# Designing a nanobody against SdpR

The target is the bacterial transcriptional repressor SdpR.

Target sequence: MARSPTTADAFAAIAEPRRREILGILAGGIGEAAERDVTWIVEELGWPQPQVSKHLGVLRKVGLVSVVRKGRRRMYSLNGEELRPVYEWVKAYERYWDHQLKRIKDRAEQMERESSLKERSSHSGRT

Starting nanobody, numbered sequentially: QVQLQESGGGLVQAGGSLRLSCAASGTTISNNESGWYRQAPGKEREFVATIDWDGLIFYADSVKGRFTISRDNAKNTVYLQMNSLKPEDTAVYYCAVQVFLQGPGASYVDYWGQGTQVTVSS

This is the structural model for those sequences.
């Protein structure tokens, strides 16, 4: 049984944009569409088959995709649970981004109120 | 043109060993899935072992632990080391390469060798 990837393995694997694209198209499948052979992946991405095969190999070795033999085809599927280390790392920043967005919104609304009061004050101070 | 030439078959006593070779031309084995199938008299051709572009190997349950597939990319050759041979392993062994043809209607094409006879006597 293949080992589950470490946090470092998962991040190293997804650092490459082309591997993220492969994971993305595999993540879109449900049921029977959760498994795709190399032909489908090559057609979906439009890349040379050796490039697709190389990246699938990297993803398989770190455990982010699984492959099974069905008849004469090799069927690839996403091991989404193996992306949990990435998810947990990103999730830690969720509150930070929510907090920062709220601060930006509150600051913008405060500046709008101050600008309106300044405009009104300037207007009433003139004859 | 893709061509596959098997060699290494023959007659061997039960418990013995043979090593099959399949030299390929017209395609690069390291970019494709290749492997071995066998057909005994009166039976359907059956899967034995495959190795793909990233080195992933599958074996039929009947040969696990006894047969080892490998390849030499520099020689463009795939091998089947057959140990602990049994009379049930008697068959014509075929080399196969599955080549991906990219383009409109992309598909796999299977190429087969002529086969090499393996006979295991009791």
């Amino acid at each position: 049984m293949a080992r589950s990837p470490t946090t470092a393995d998962a991040f190293a694997a997804i650092a490459e944009p082309r591997r993220r694209e492969i994971l993305g198209i595999l993540a879109g499948g449900i049921g029977e569409a959760a498994e795709r052979d190399v032909t489908w992946i090559v057609e979906e991405l439009g890349w040379p088959q050796p490039q697709v095969s190389k990246h699938l190999g990297v993803l398989r070795k770190v455990g982010l995709v699984s492959v099974v033999r069905k008849g004469r085809r090799r069927m690839y599927s996403l091991n989404g649970e193996e992306l949990r280390p990435v998810y947990e790392w990103v999730k830690a920043y969720e509150r930070y981004w929510d907090h920062q967005l709220k601060r930006i919104k509150d600051r913008a609304e405060q500046m709008e109120r101050e600008s309106s009061l300044k405009e009104r004050s300037s207007h009433s101070g003139r004859t | 043109q893709v061509q596959l030439q098997e060699s290494g078959g023959g007659l061997v006593q039960a418990g013995g060993s043979l090593r099959l070779s399949c030299a390929a031309s017209g395609t690069t084995i390291s970019n494709n899935e290749s492997g071995w199938y066998r057909q005994a008299p009166g039976k359907e051709r059956e899967f034995v072992a495959t190795i793909d572009w990233d080195g992933l190997i599958f074996y039929a349950d009947s040969v696990k632990g006894r047969f080892t597939i490998s390849r030499d990319n520099a020689k463009n050759t795939v091998y089947l080391q057959m140990n602990s041979l049994k009379p049930e392993d008697t068959a014509v062994y075929y080399c196969a390469v599955q080549v991906f043809l990219q383009g409109p209607g992309a598909s796999y094409v299977d190429y087969w060798g002529q086969g090499t006879q393996v006979t295991v006597s009791s």

All structures and binding effects here are computed rather than measured, and may be mistaken.

## CDR2 and CDR3 beside charged residues

Binder Gly105 grazes the target's Glu43, while Ala106 rests against it and makes a backbone hydrogen bond. What do G105A and A106D do together?

Prediction: The pair is expected to reduce affinity, and no reliable pose emerges. Aspartate may repel the likewise negative Glu43.

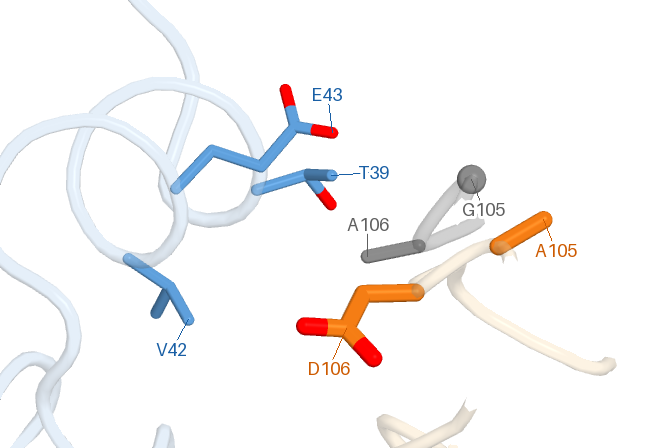
G105A and A106D beside target Thr39, Val42 and Glu43, with old side chains gray, new ones orange and target residues blue. Throughout, dashed lines are the polar contacts of just the one model drawn; the text goes by what most predictions agree on, which may be fewer bonds.

Binder Asp52 forms a salt bridge with target Arg74, and Gln98 hydrogen-bonds to the backbone of target Arg72. How does a mutant with D52Y and Q98R fare?

Prediction: Binding is predicted to weaken, with the pose uncertain. Removing an acid and adding a base probably suits this arginine-rich surface poorly.

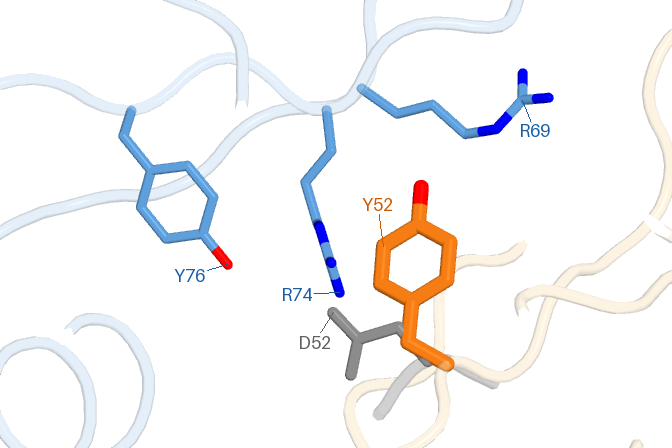
D52Y with target Arg69, Arg74 and Tyr76.

Binder Leu56 lies against target Arg60 and Val67. What happens with L56Y alone?

Prediction: The mutation is predicted to be helpful, and this mutant becomes the incumbent, the best design so far. Tyr56 keeps both contacts and gains a backbone hydrogen bond to target Arg74. Its broad ring may cover the arginine and valine better.

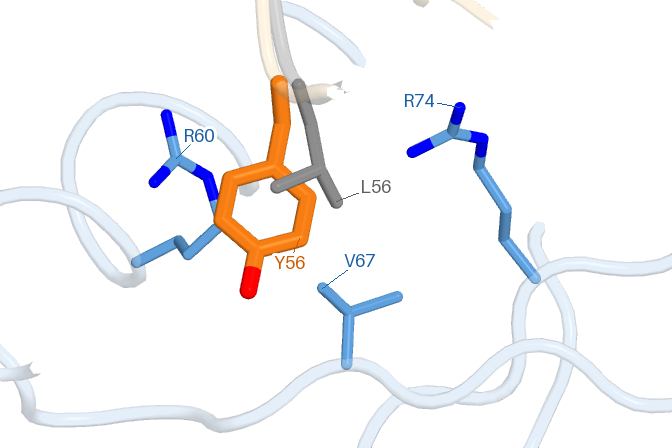
L56Y with target Arg60, Val67 and Arg74.

## Around the target's Glu43 and Arg74

Binder Ile57 has no lasting target contact, whereas Ala106 touches and hydrogen-bonds to target Glu43. What follows from I57T with A106P?

Prediction: Affinity is expected to fall sharply. The model finds no dependable pose, so contacts cannot show which mutation is responsible.

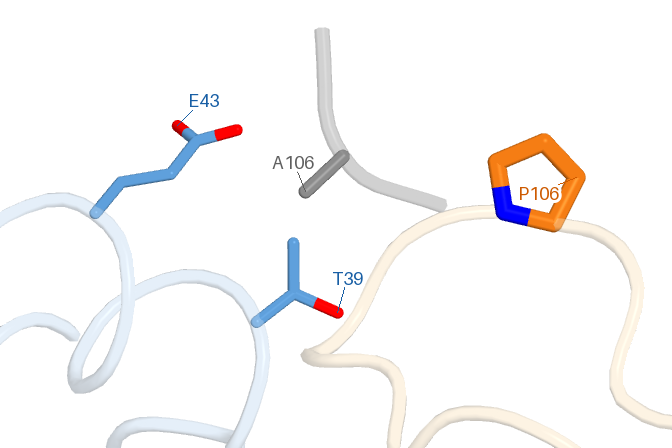
A106P with target Thr39 and Glu43.

Suppose A106P, beside target Glu43, comes instead with Q98S, replacing the glutamine that bonds to target Arg72's backbone. What then?

Prediction: This pairing is predicted to be very harmful, again without a clear pose. Serine may be too short to reach Arg72, though its effect cannot be separated from the proline's.

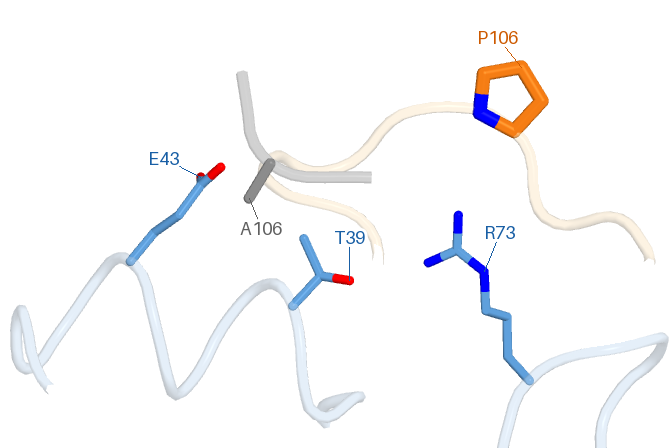
A106P with target Thr39, Glu43 and Arg73.

Binder Ile51 only brushes target Arg74, as Gly105 does target Glu43. How do I51R and G105D affect binding?

Prediction: They are predicted to weaken it greatly, leaving the pose unresolved. Each puts a charge near a like charge, a plausible cause.

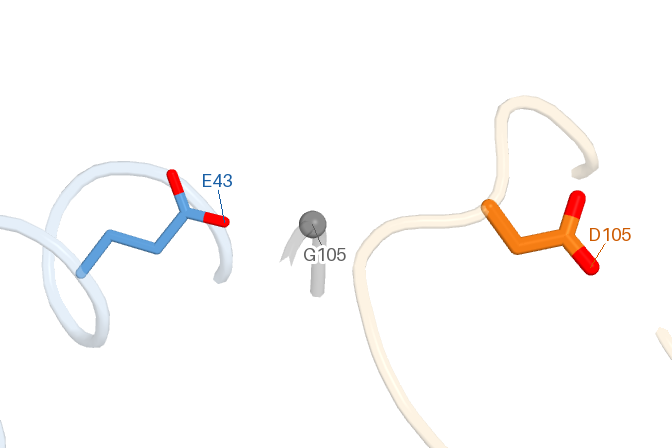
G105D with target Glu43.

Binder Glu33 forms a salt bridge with target Arg74, and Phe58 spreads across target Val67, Val68, Arg69 and Arg74. What if E33Y and F58E trade the acid and the ring?

Prediction: A large loss of affinity is expected, and no convincing pose appears. The charge pairing and the broad nonpolar contact probably depend on their particular locations.

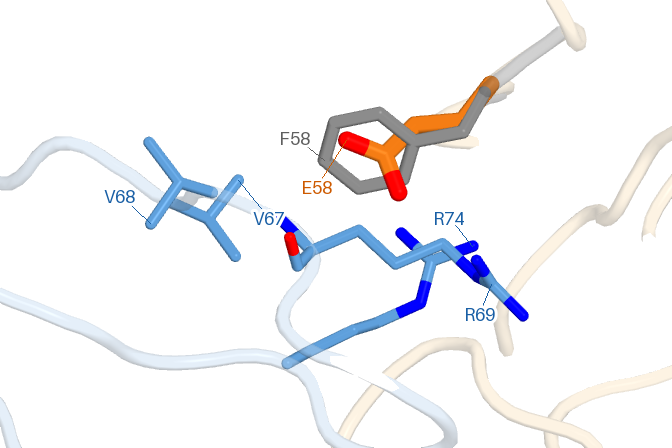
F58E with target Val67, Val68, Arg69 and Arg74.

## CDR3 on the helical face

Binder Phe100 sits on target Thr39, Val42 and Gln49, while Leu101 makes no consistent contact. What do F100I and L101Q bring?

Prediction: Together they are predicted to strengthen binding, giving a new incumbent. Ile100 exchanges target Val42 for Val38, and Gln101 stays clear of the target. Binder Asn31 and Trp53 gain hydrogen bonds to target Gln49 and Tyr76, while Tyr56 loses its bond. A compact branched side chain may fit better here, but neither mutation is isolated.

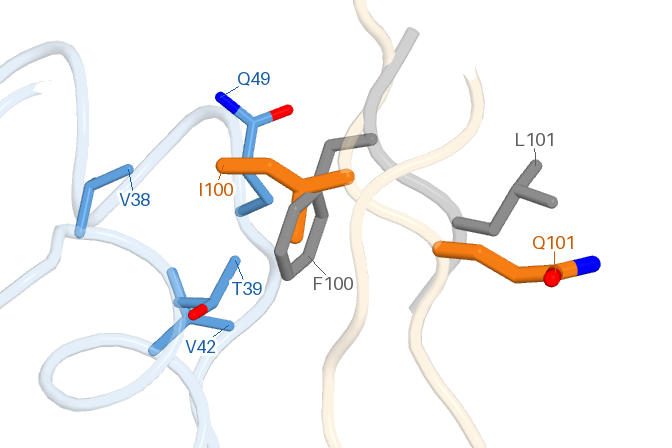
F100I and L101Q with target Val38, Thr39, Val42 and Gln49.

Binder Ala106 now meets target Thr39, Val42 and Glu43, with Gly105 just skimming Glu43. How does G105T combine with A106P?

Prediction: The combination is expected to enhance affinity and is carried forward. Both positions keep their contacts. Binder Tyr56 regains its bond to target Arg74, while Trp53 loses its bond to target Tyr76. The loop may be usefully stiffened, and the earlier losses with proline may reflect its partner mutations or the different background.

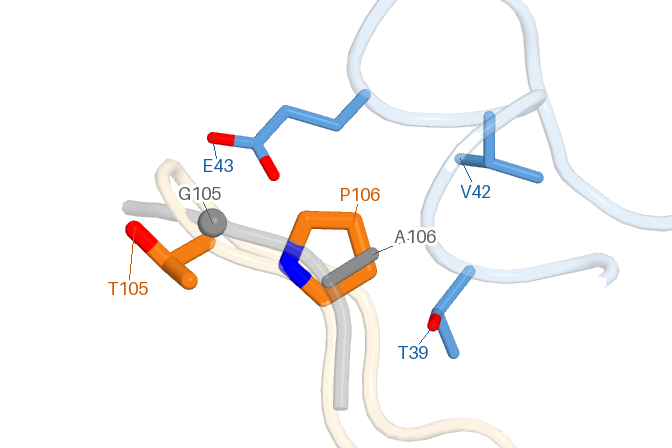
G105T and A106P with target Thr39, Val42 and Glu43.

## The target's arginines and the adjoining loop

Binder Asp52 pairs with target Arg74, and Tyr56 contacts target Arg60, Val67 and Arg74. Where do D52K and Y56L lead?

Prediction: Binding is predicted to weaken severely, with no trustworthy pose. Lysine likely turns attraction to Arg74 into repulsion, and leucine undoes an earlier gain.

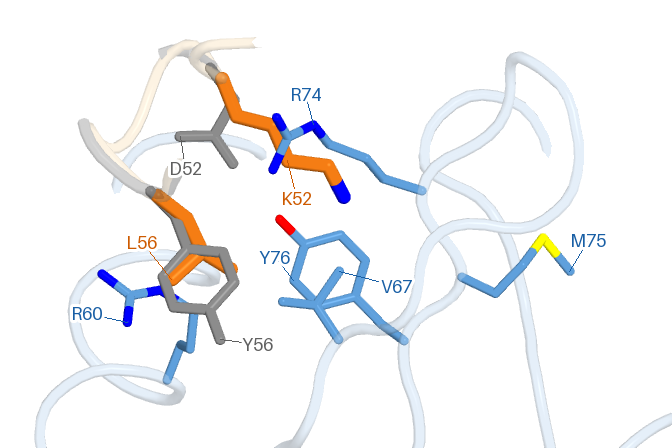
D52K and Y56L with target Arg60, Val67, Arg74 and Tyr76.

Binder Ile51 lies at the fringe of target Arg74, and Gln98 bonds to target Arg72's backbone. What is the effect of I51R with Q98L?

Prediction: The two are predicted to be very harmful. Arg51 finds no stable partner, and Leu98 hardly reaches Arg72. Despite some new contacts elsewhere, binder Glu33 and Tyr56 each lose an interaction with Arg74, suggesting that this site is disturbed.

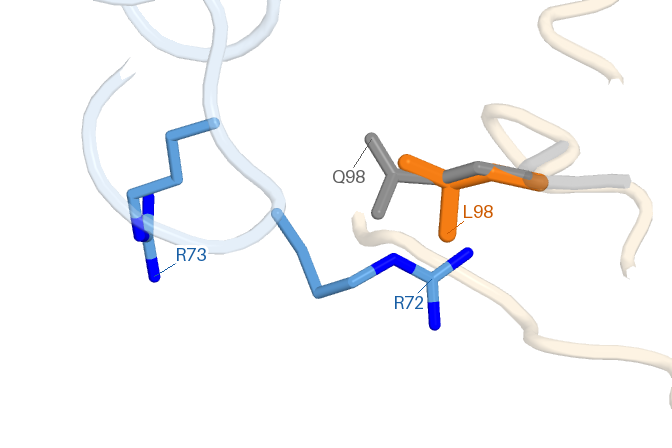
Q98L with target Arg72 and Arg73.

Target Arg74 is held partly by a salt bridge from binder Glu33 and a hydrogen bond from Thr50. What comes of E33W and T50Q?

Prediction: Affinity is expected to drop steeply, and the pose becomes uncertain. The larger side chains may crowd Arg74, while tryptophan also removes a compensating charge.

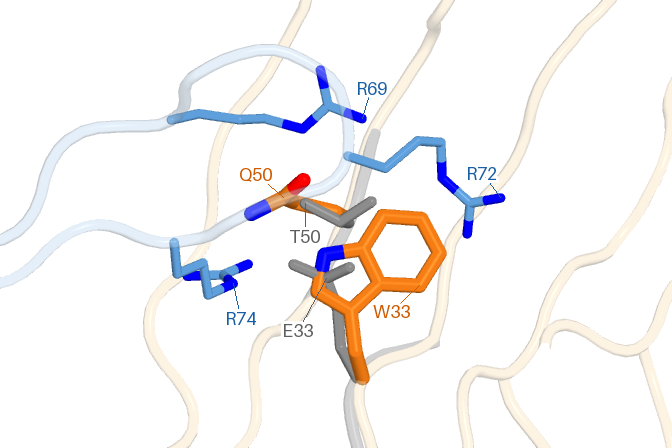
E33W and T50Q with target Arg69, Arg72 and Arg74.

Binder Tyr56 contacts target Arg60, Val67 and Arg74. Gln102 touches target Val42 and Pro48 and hydrogen-bonds to the backbone of Trp47 and Gln49. How do Y56I and Q102R compare?

Prediction: This mutant is predicted to weaken binding substantially. Ile56 retains its contacts, but Arg102 keeps none. Losing the glutamine's backbone bonds is the likelier cause, although the tyrosine ring may also matter.

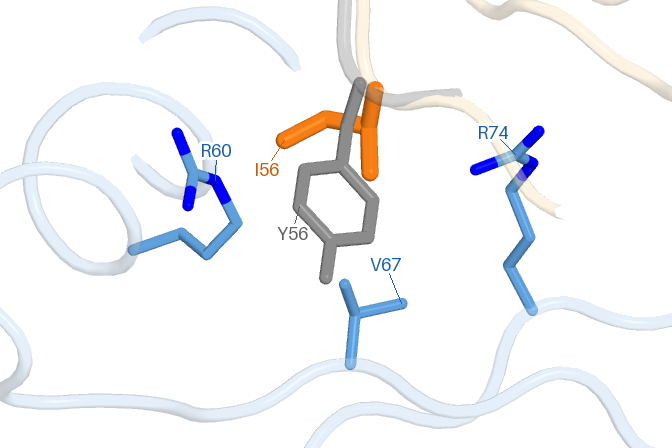
Y56I with target Arg60, Val67 and Arg74.

## Arg72, Arg74 and the helices

Binder Gln98 hydrogen-bonds to target Arg72's backbone, and Thr105 lightly touches target Glu43. What results from Q98F and T105P?

Prediction: The pair is predicted to be helpful and becomes the incumbent. Phe98 lies against Arg72, while Pro105 still only grazes Glu43. Binder Asp110 gains a salt bridge to target Arg73, and Tyr37 loses its contacts with target Arg69 and Arg72. An aromatic face suits arginine, though added loop rigidity could also contribute.

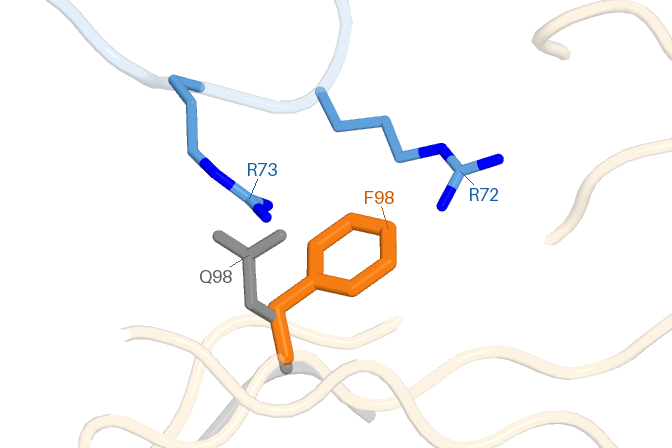
Q98F with target Arg72 and Arg73.

Binder Glu33 pairs with target Arg74, which Ile57 now just brushes. What happens with E33Q and I57G?

Prediction: They are expected to reduce affinity greatly, and no firm pose is found. Glutamine preserves the size but not the charge, suggesting the salt bridge matters, though glycine may also loosen CDR2.

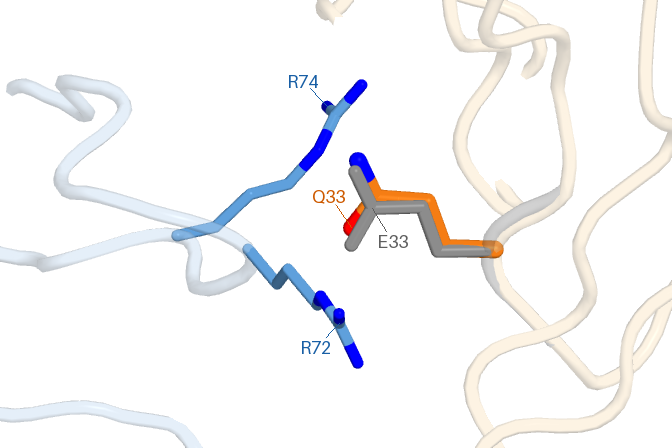
E33Q with target Arg72 and Arg74.

Binder Trp53 rests on target Val38 and Ser53, and Ile100 on target Val38, Thr39 and Gln49. How does the interface respond to W53F and I100W?

Prediction: The change is predicted to be strongly harmful, leaving the pose in doubt. Tryptophan may overfill position 100, while phenylalanine may leave a gap at 53.

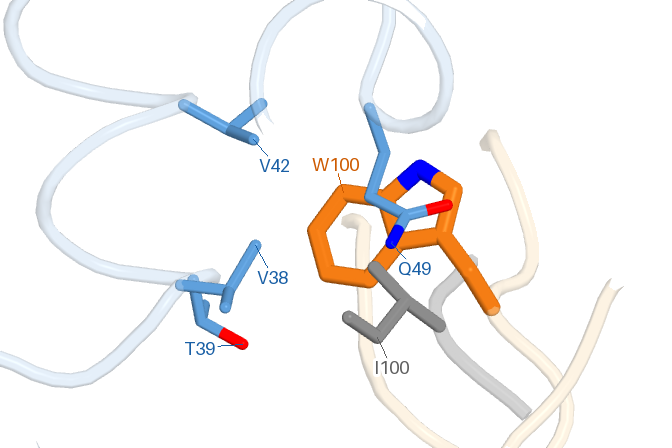
I100W with target Val38, Thr39, Val42 and Gln49.

Binder Phe98 lies against target Arg72. What does F98R do by itself?

Prediction: It is predicted to weaken binding. Arg98 touches Arg72 and hydrogen-bonds to its backbone, but brings two positive charges close together. Other contacts shift, and binder Asp54 loses a salt bridge to target Lys61. Repulsion probably outweighs the new bond.

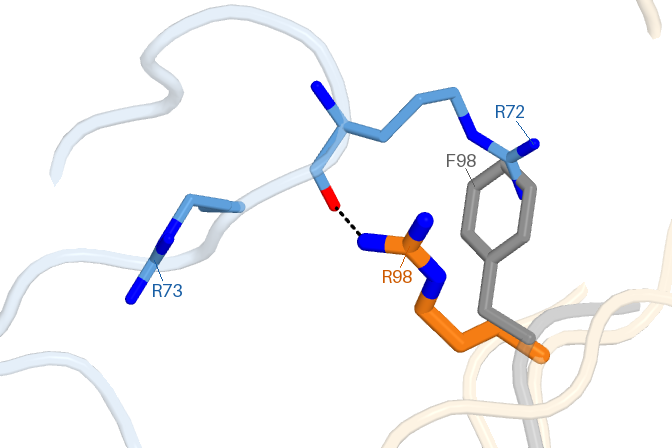
F98R with target Arg72 and Arg73.

## What the predictions favor

The best design carries L56Y, Q98F, F100I, L101Q, G105P and A106P. It has a confidently modelled interface and is predicted to bind far better than the start.

Final sequence: QVQLQESGGGLVQAGGSLRLSCAASGTTISNNESGWYRQAPGKEREFVATIDWDGYIFYADSVKGRFTISRDNAKNTVYLQMNSLKPEDTAVYYCAVFVIQQGPPPSYVDYWGQGTQVTVSS

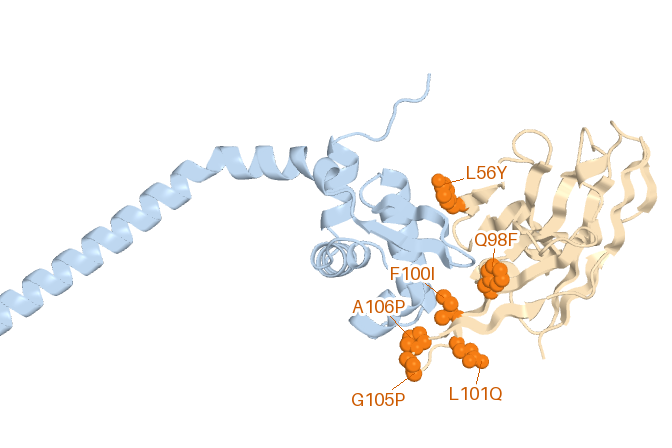
The final complex, with the target pale blue, the binder pale orange and side chains differing from the start as orange spheres.

The predictions favor meeting SdpR's basic surface with acids and aromatic rings. Binder Glu33, Asp52 and Thr50 surround target Arg74, Asp54 pairs with target Arg60 and Lys61, and Asp110 with target Arg72 and Arg73. Tyr56 and Phe58 cover the target strand around Val67, while Phe98 and Trp112 flank Arg72.

On the helical face, they favor binder Trp53 and a compact Ile100 near target Val38, Gln102 for backbone hydrogen bonds, and prolines at 105 and 106 beside target Glu43.

Most mutations come in pairs, so individual preferences remain tentative. The predictions argue against positive charges at binder positions 51, 52, 98 and 102, acids at 58, 105 and 106, a very bulky residue at 100, and removing either acid that holds target Arg74.